# An antibody Fv against a Mucilaginibacter DUF4139 protein

The target is a DUF4139 domain-containing protein from Mucilaginibacter: MKKYLFIALMLISRLCFSQPVDINTRPAFELKLFVSDSNFYKAAMPATSYVIQNKIIQIFPGEEIFIEADIVKDSLVNLKRVSAIVSKKKTLTISFTQISEGKAHKQMELRVSNPFSKNLEYSAQMNLMKQKRWVKTDVLPVRAGIQSFEFWPDVITTMALSDLYLKD

The starting Fv, numbered sequentially along each chain: VH: QVQLQQPGAELVKPGASVKLSCKASGYISPNDTMNWVKQRPGQGLEWIGNVFPFEDYSNYNEKFKNKATLTVDTSSSTAYMQLSSLTSDDSAFYYCVRAYHYVFDYWGQGTLVTVSA VL: EIVMTQAAPSVPVTPGESVSISCRSSKSLVDFFGEIYLNWFLQRPGQSPQLLIYRNDNRASGVPDRFSGSGSETAFTLRTSRVEAEDVGVYYCMQYEGKPHTFGSGTKLELK

Backbone model:
Amino acid sequence: MKKYLFIALMLISRLCFSQPVDINTRPAFELKLFVSDSNFYKAAMPATSYVIQNKIIQIFPGEEIFIEADIVKDSLVNLKRVSAIVSKKKTLTISFTQISEGKAHKQMELRVSNPFSKNLEYSAQMNLMKQKRWVKTDVLPVRAGIQSFEFWPDVITTMALSDLYLKD
Amino acid sequence: QVQLQQPGAELVKPGASVKLSCKASGYISPNDTMNWVKQRPGQGLEWIGNVFPFEDYSNYNEKFKNKATLTVDTSSSTAYMQLSSLTSDDSAFYYCVRAYHYVFDYWGQGTLVTVSA
Amino acid sequence: EIVMTQAAPSVPVTPGESVSISCRSSKSLVDFFGEIYLNWFLQRPGQSPQLLIYRNDNRASGVPDRFSGSGSETAFTLRTSRVEAEDVGVYYCMQYEGKPHTFGSGTKLELK
């Protein structure tokens, strides 16, 4: 009895000192993007949120993420990054990829799935490698129940999606 | 280098419709938009709406959604705006404008629409 | 809808003077990342509008460096440091933080 209690207390104390996993925080990483055959972009990225303030979705090249949302008056609210699709009727899948030919940049691709029965509208901003600034860009709505594809010729280091809204 | 070609003028009668064209030349990316802007003579500018060049999708200023219909013919790189039920209030210059990332950098020369009996 | 106000309908100028043109918005034009969604245009007599400044402080291609934009939140300024005769016309600000995109009423720069 006392032996097993002591072992259990030691195991509990090790669990108490472990940092909890925060699935909304991506760890620090090195972003590497092709530019041309002899050049690439490289930057050390700090740990950052997948969802900022429960309303802004941030995605880096090479990522595929799942975002659950609640619907209030056709607005997507309480955006939450999840590690797998559990509620498929309220979970968006978003992926962002660099498309290259060898080591030469060709385009960036954003894919957005819309699990809802209405068209999904959203605002998009992109951080341009050359300008090192955020710029707003036009995107098409994602048709109800469909996945959409958006392409840009720019080298884009980060995409931000916000103001997500359902419309007939 | 983008260039936008519009006819110079249209004379139309009240109650009729007119379809204005804007032919683009030069490189147009999928995320560009073709925007339409109204200017009455001697007055300011009003954004009417836009259309995507490779998709038949349009956004409208609510003020104009029952007046203007925006379309695109991708095979000819031509954007169109149809104005319906014309009145004297519709007499104006109408500009088409290419925007790349909301940078409204290329403007057509405008079409003067005159609504007169 | 975001209302854009240019309080001065005209500004008389002498060539070589520095002038400032003001524009105010009914709502902040600054996004979460600190970027400002404001453009400036010049419409010379008999011409279509021409882009001068985009994203508040970026000169468009071919625009002389005597033009600059500044401001934040709801108050914005276009400045030209040495007015030339070719600068005569109507200056418009435009916001694109939201749809519909809206323009100020314009400020006419006139020679004295």

Nothing here is measured in the lab: the structures are predicted, and each effect is judged by how the model scores the interface.

## The heavy-chain loops and CDR-L1

The first variant combines heavy-chain Asn31Gln/His101Asn with light-chain Phe32Val/Phe33Leu, and predicted affinity falls. Heavy-chain Gln31 keeps a hydrogen bond to target Glu150 but trades those to Asp138 and Trp152 for one to the Phe151 backbone. Heavy-chain Asn101 still bonds to target Thr137 but no longer lies against Met126 and Val135. The smaller light-chain side chains lose target Ile52 and Ala160. Reduced nonpolar contact may be the cost, though no single substitution can be blamed. The starting design remains the parent sequence, on which variants are built until one improves on it.

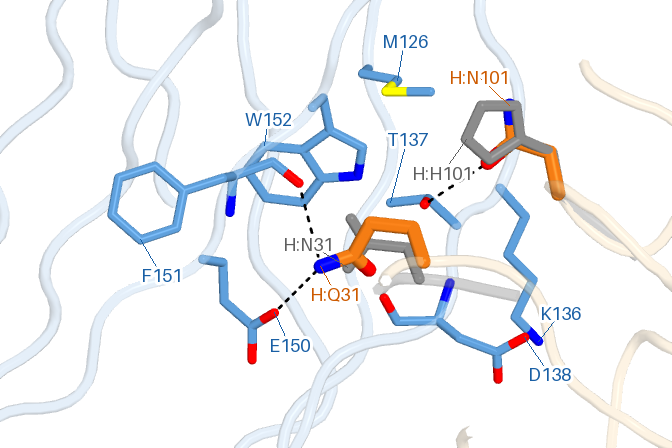
Heavy-chain Asn31Gln/His101Asn, with old side chains in gray, new ones in orange, and target residues including Thr137, Glu150 and Trp152 in blue. Throughout, dashed lines are the polar contacts of just the one model drawn; the description keeps to bonds found in a majority of the models.

Light-chain Glu35Tyr is a far poorer predicted binder. The glutamate forms a salt bridge with target Arg133 and rests against Trp134, whereas the tyrosine variant cannot be placed reliably on the target. Losing the charge pair is a plausible cause, as is the bulk of the ring.

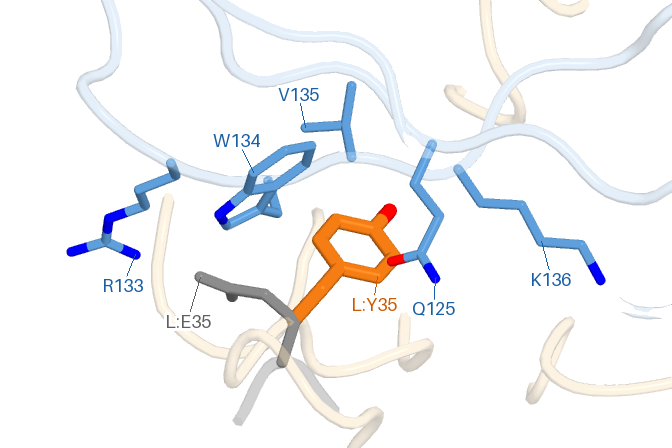
Light-chain Glu35Tyr beside target Arg133, Trp134 and Val135.

With heavy-chain Phe52Tyr/Tyr57Val/Tyr100Phe/Tyr102Asn, predicted affinity falls sharply. In the parent sequence, heavy-chain Phe52, Tyr57 and Tyr102 together cover the target from Lys136 to Pro141, while heavy-chain Tyr100 hydrogen-bonds to target Asp154. The variant's binding geometry is uncertain, so its contacts cannot be read. Removing two aromatic rings may leave that target stretch poorly covered.

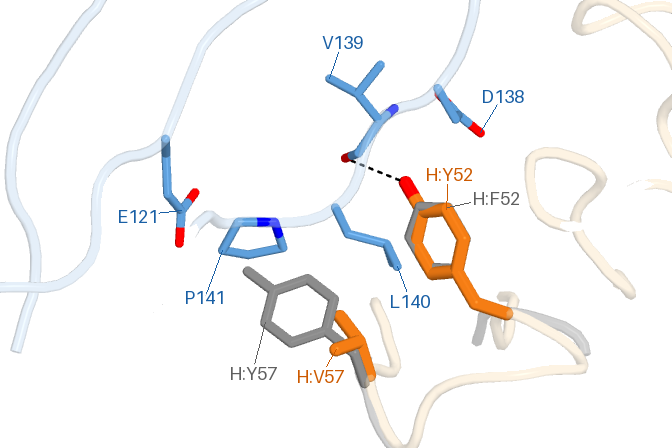
Heavy-chain Phe52Tyr/Tyr57Val near target Asp138, Val139, Leu140 and Pro141.

Light-chain Phe33Tyr leaves predicted affinity about the same. Either ring sits against target Gln125, Trp134 and Ala160, and the new hydroxyl adds a hydrogen bond to target Gln58. A polar group must give up water to make such a bond, which may explain the lack of a net gain. The parent sequence keeps its phenylalanine.

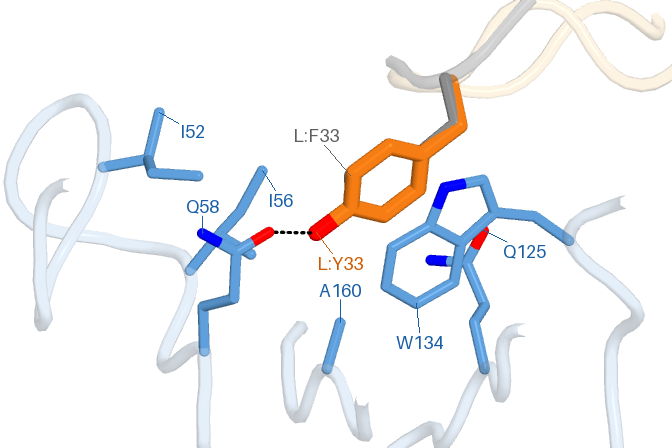
Light-chain Phe33Tyr among target Gln58, Gln125, Trp134 and Ala160.

## Around target Arg133, Lys136 and Asp138

Heavy-chain Tyr102Ile together with light-chain Glu35Leu/Asp57Leu/Tyr96Leu is far inferior by the score. The two acidic residues originally form salt bridges with target Arg133, and both tyrosines lie against target Lys136. Aliphatic replacements offer neither charge nor a flat ring, and the model finds no dependable arrangement for the complex. The result fits a need for acidic partners at target Arg133 without isolating it.

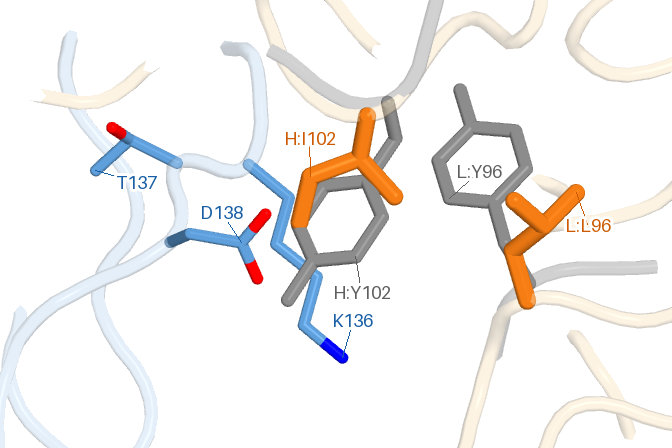
Heavy-chain Tyr102Ile and light-chain Tyr96Leu with target Lys136, Thr137 and Asp138.

Light-chain Glu97Arg gives a poorer predicted binder. This residue bonds to target Lys136 through its own backbone, so the bond survives the substitution. Elsewhere, heavy-chain Asn31 loses its hydrogen bond to the target Asp138 backbone. Turning a negative charge positive near a lysine may be unfavorable even when the local contact looks unchanged.

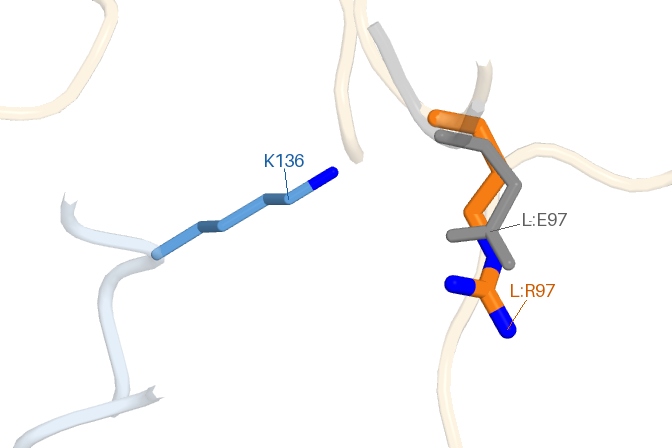
Light-chain Glu97Arg next to target Lys136.

When heavy-chain Asn31Glu/Phe52Thr is joined with light-chain Phe32Pro/Tyr37Asp, predicted affinity falls steeply. In the parent sequence, heavy-chain Asn31 bonds to target Asp138, Glu150 and Trp152, and light-chain Tyr37 bonds to target Gln125. The two phenylalanines cover nonpolar target residues, including Leu140 and Ile56. No trustworthy complex emerges for the variant. Placing an acid among acids, removing three rings and constraining a loop with proline could each contribute. The parent sequence is still the starting design.

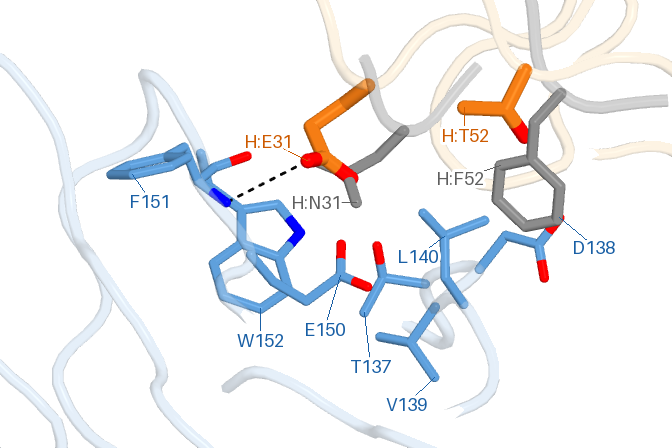
Heavy-chain Asn31Glu/Phe52Thr with target Asp138, Leu140, Glu150 and Trp152.

## CDR-H2 and CDR-H3

With heavy-chain Glu55Tyr, predicted affinity rises. Both side chains lie against target Leu140, and heavy-chain Asn31 actually loses its hydrogen bonds to target Asp138 and Trp152, so the contacts alone do not explain the gain. One inference is that a neutral aromatic ring suits leucine better than a carboxylate does, particularly near an acidic part of the target. This variant becomes the parent sequence.

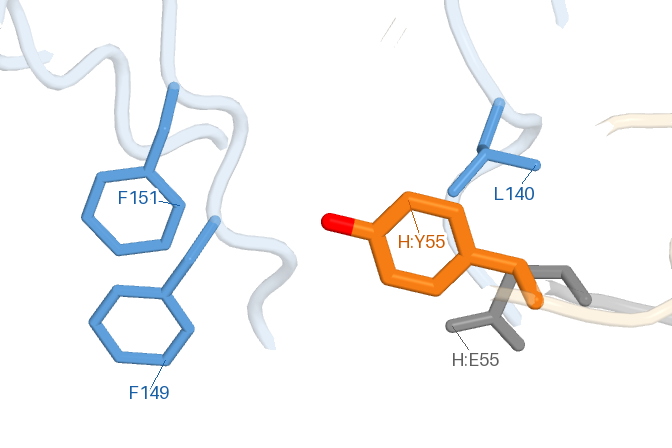
Heavy-chain Glu55Tyr beside target Leu140, Phe149 and Phe151.

Heavy-chain His101Asn, now made alone, is a better predicted binder. In the current parent sequence, the histidine touches target Met126 and Val135 and bonds to Thr137 and Asp154. Asparagine retains only the Val135 contact and the Thr137 bond, but neighboring heavy-chain Tyr100 gains contact with target Trp152. The smaller residue may let the loop settle more favorably. The substitution is carried forward, although it was part of the inferior first variant: a group's result does not describe each member.

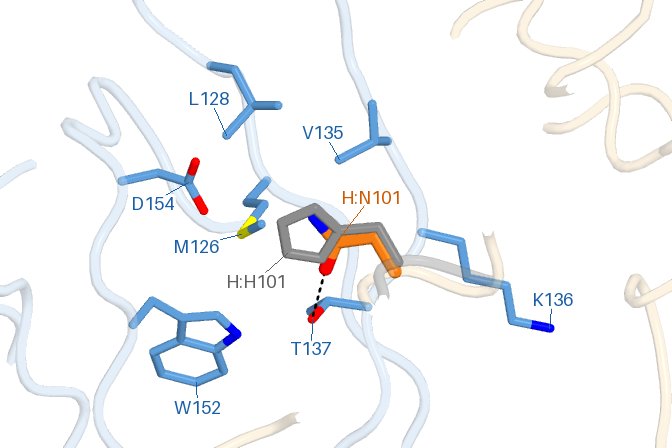
Heavy-chain His101Asn with target Met126, Val135, Thr137, Trp152 and Asp154.

## The margins of CDR-L1 and CDR-H1

Light-chain Val30Leu is roughly level with the parent sequence by the score. Neither side chain makes lasting contact with the target, so a conservative swap presumably has little to act on. It is not adopted here.

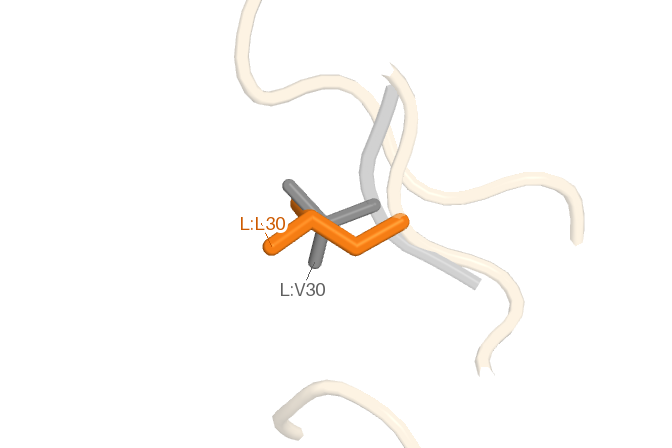
Light-chain Val30Leu, with no target residue near enough to be drawn.

After heavy-chain Pro30His, predicted affinity is essentially unchanged. Proline rests against target Phe151, while histidine only grazes it, which suggests that this contact contributes little. The parent sequence retains proline.

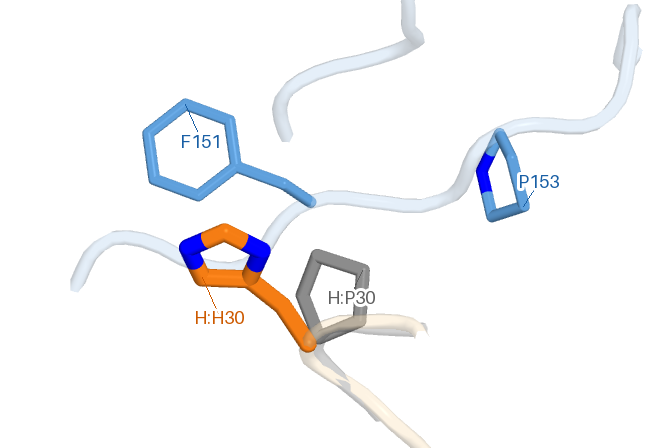
Heavy-chain Pro30His near target Phe151 and Pro153.

## CDR-H3 with CDR-H1 and CDR-L1

Heavy-chain Tyr57Arg/Tyr100His/Asn101Tyr/Tyr102His is inferior by the score. The new heavy-chain Tyr101 reaches widely, touching target Met126, Leu128, Val135, Thr137 and Trp152 and bonding to Asp154. The other substituted residues give ground: His100 loses its hold on target Trp152 through Asp154, His102 keeps only target Lys136, and Arg57 loses target Pro141. Heavy-chain Asn31 also exchanges its bond to target Glu150 for one to the Phe151 backbone, and light-chain Glu97 comes close to the similarly charged target Asp163. One well-connected residue apparently cannot make up for losses around it.

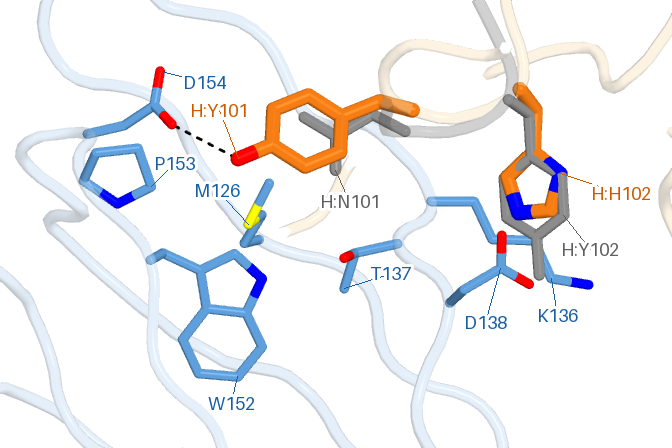
Heavy-chain Asn101Tyr/Tyr102His with target Met126, Lys136, Thr137, Trp152 and Asp154.

Heavy-chain Pro30Leu/Asn31Trp/Thr33Tyr/Asn101Arg yields a much poorer predicted binder. The original, compact residues meet target Phe151, Glu150, Asp138 and Thr137, respectively, with both asparagines making hydrogen bonds. Every replacement is larger, so crowding is a reasonable guess, but the modelled complex is too uncertain to confirm it. The parent sequence stands.

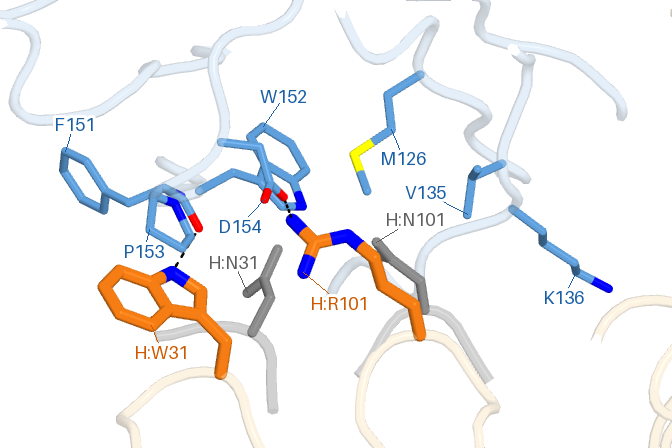
Heavy-chain Asn31Trp/Asn101Arg with target Met126, Val135, Phe151 and Trp152.

Heavy-chain Asn31Gln/Tyr102Phe combined with light-chain Val30Leu/Phe32Val is superior by the score. Heavy-chain Gln31 keeps the bond to target Glu150 and the contact with Trp152, and it restores a bond to the Asp138 backbone. Heavy-chain Tyr55 now also touches target Glu150 and bonds to the Phe151 backbone. Heavy-chain Phe102 still covers target Lys136 through Asp138, though without tyrosine's hydrogen bond.

Light-chain Leu30 has no stable target contact, and light-chain Val32 only brushes target Ile56. Other contacts lapse too, including heavy-chain Thr33 with target Asp138 and the backbone bond from light-chain Tyr96 to target Lys136. Glutamine's longer reach may outweigh these losses, but the credit belongs to the group. All four substitutions enter the parent sequence.

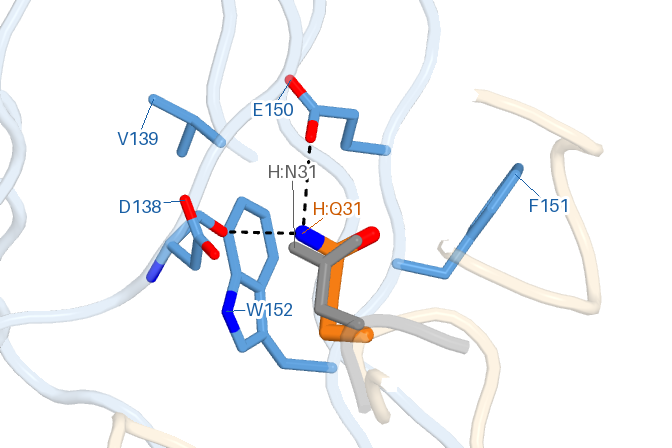
Heavy-chain Asn31Gln among target Asp138, Glu150, Phe151 and Trp152.

With light-chain Phe33Pro, predicted affinity falls a long way. The phenylalanine ring covers target Gln125, Trp134 and Ala160, and with proline in its place the model cannot settle on a bound position. Proline removes the ring and restricts the backbone, and either could matter. Since tyrosine is tolerated here and leucine appears only in an inferior combination, an aromatic side chain seems preferred. The substitution is discarded.

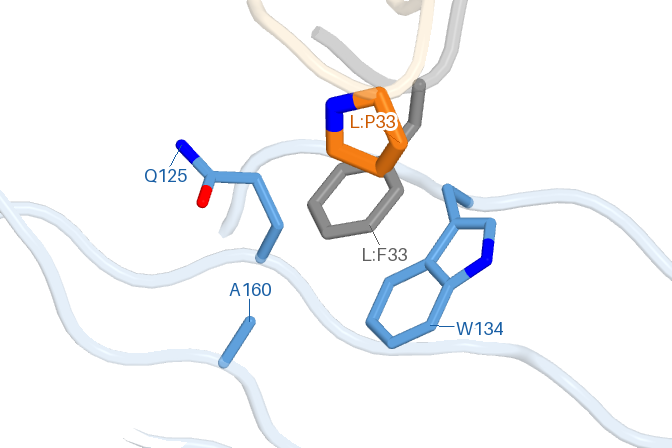
Light-chain Phe33Pro laid onto the parent sequence's pose, with target Gln125, Trp134 and Ala160.

## The whole interface

The best design carries heavy-chain Asn31Gln/Glu55Tyr/His101Asn/Tyr102Phe and light-chain Val30Leu/Phe32Val. It is a far better predicted binder than the starting Fv, and its interface is modelled with confidence.

Its sequence: VH: QVQLQQPGAELVKPGASVKLSCKASGYISPQDTMNWVKQRPGQGLEWIGNVFPFYDYSNYNEKFKNKATLTVDTSSSTAYMQLSSLTSDDSAFYYCVRAYNFVFDYWGQGTLVTVSA VL: EIVMTQAAPSVPVTPGESVSISCRSSKSLLDVFGEIYLNWFLQRPGQSPQLLIYRNDNRASGVPDRFSGSGSETAFTLRTSRVEAEDVGVYYCMQYEGKPHTFGSGTKLELK

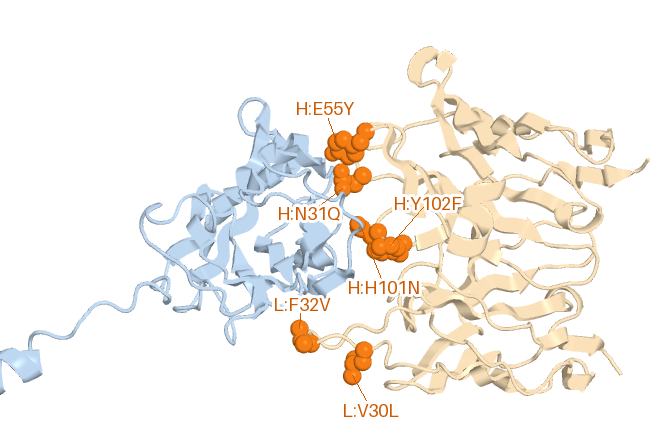
The final complex, with the target in pale blue, the binder in pale orange and side chains that differ from the start as orange spheres.

The predictions favor aromatic cover along target Lys136 to Pro141, supplied by heavy-chain Phe52, Tyr55, Tyr57 and Phe102 and light-chain Tyr37 and Tyr96. Heavy-chain Tyr100 extends it to target Trp152 through Asp154, and either phenylalanine or tyrosine at light-chain position 33 suits the patch around target Trp134. Among these rings, neutral amides fare well: heavy-chain Asn101 at target Thr137 and, on evidence from combinations only, heavy-chain Gln31 at target Asp138 and Glu150. The best model also pairs charges, with light-chain Glu35 and Asp57 facing target Arg133 and the unvaried light-chain Lys99 facing target Asp138.

Position 30 of each chain tolerates the single substitution tried there. The predictions argue against replacing the acid at light-chain 35, putting arginine at light-chain 97 or proline at light-chain 33, stripping several rings at once, and enlarging the compact heavy-chain contact residues together.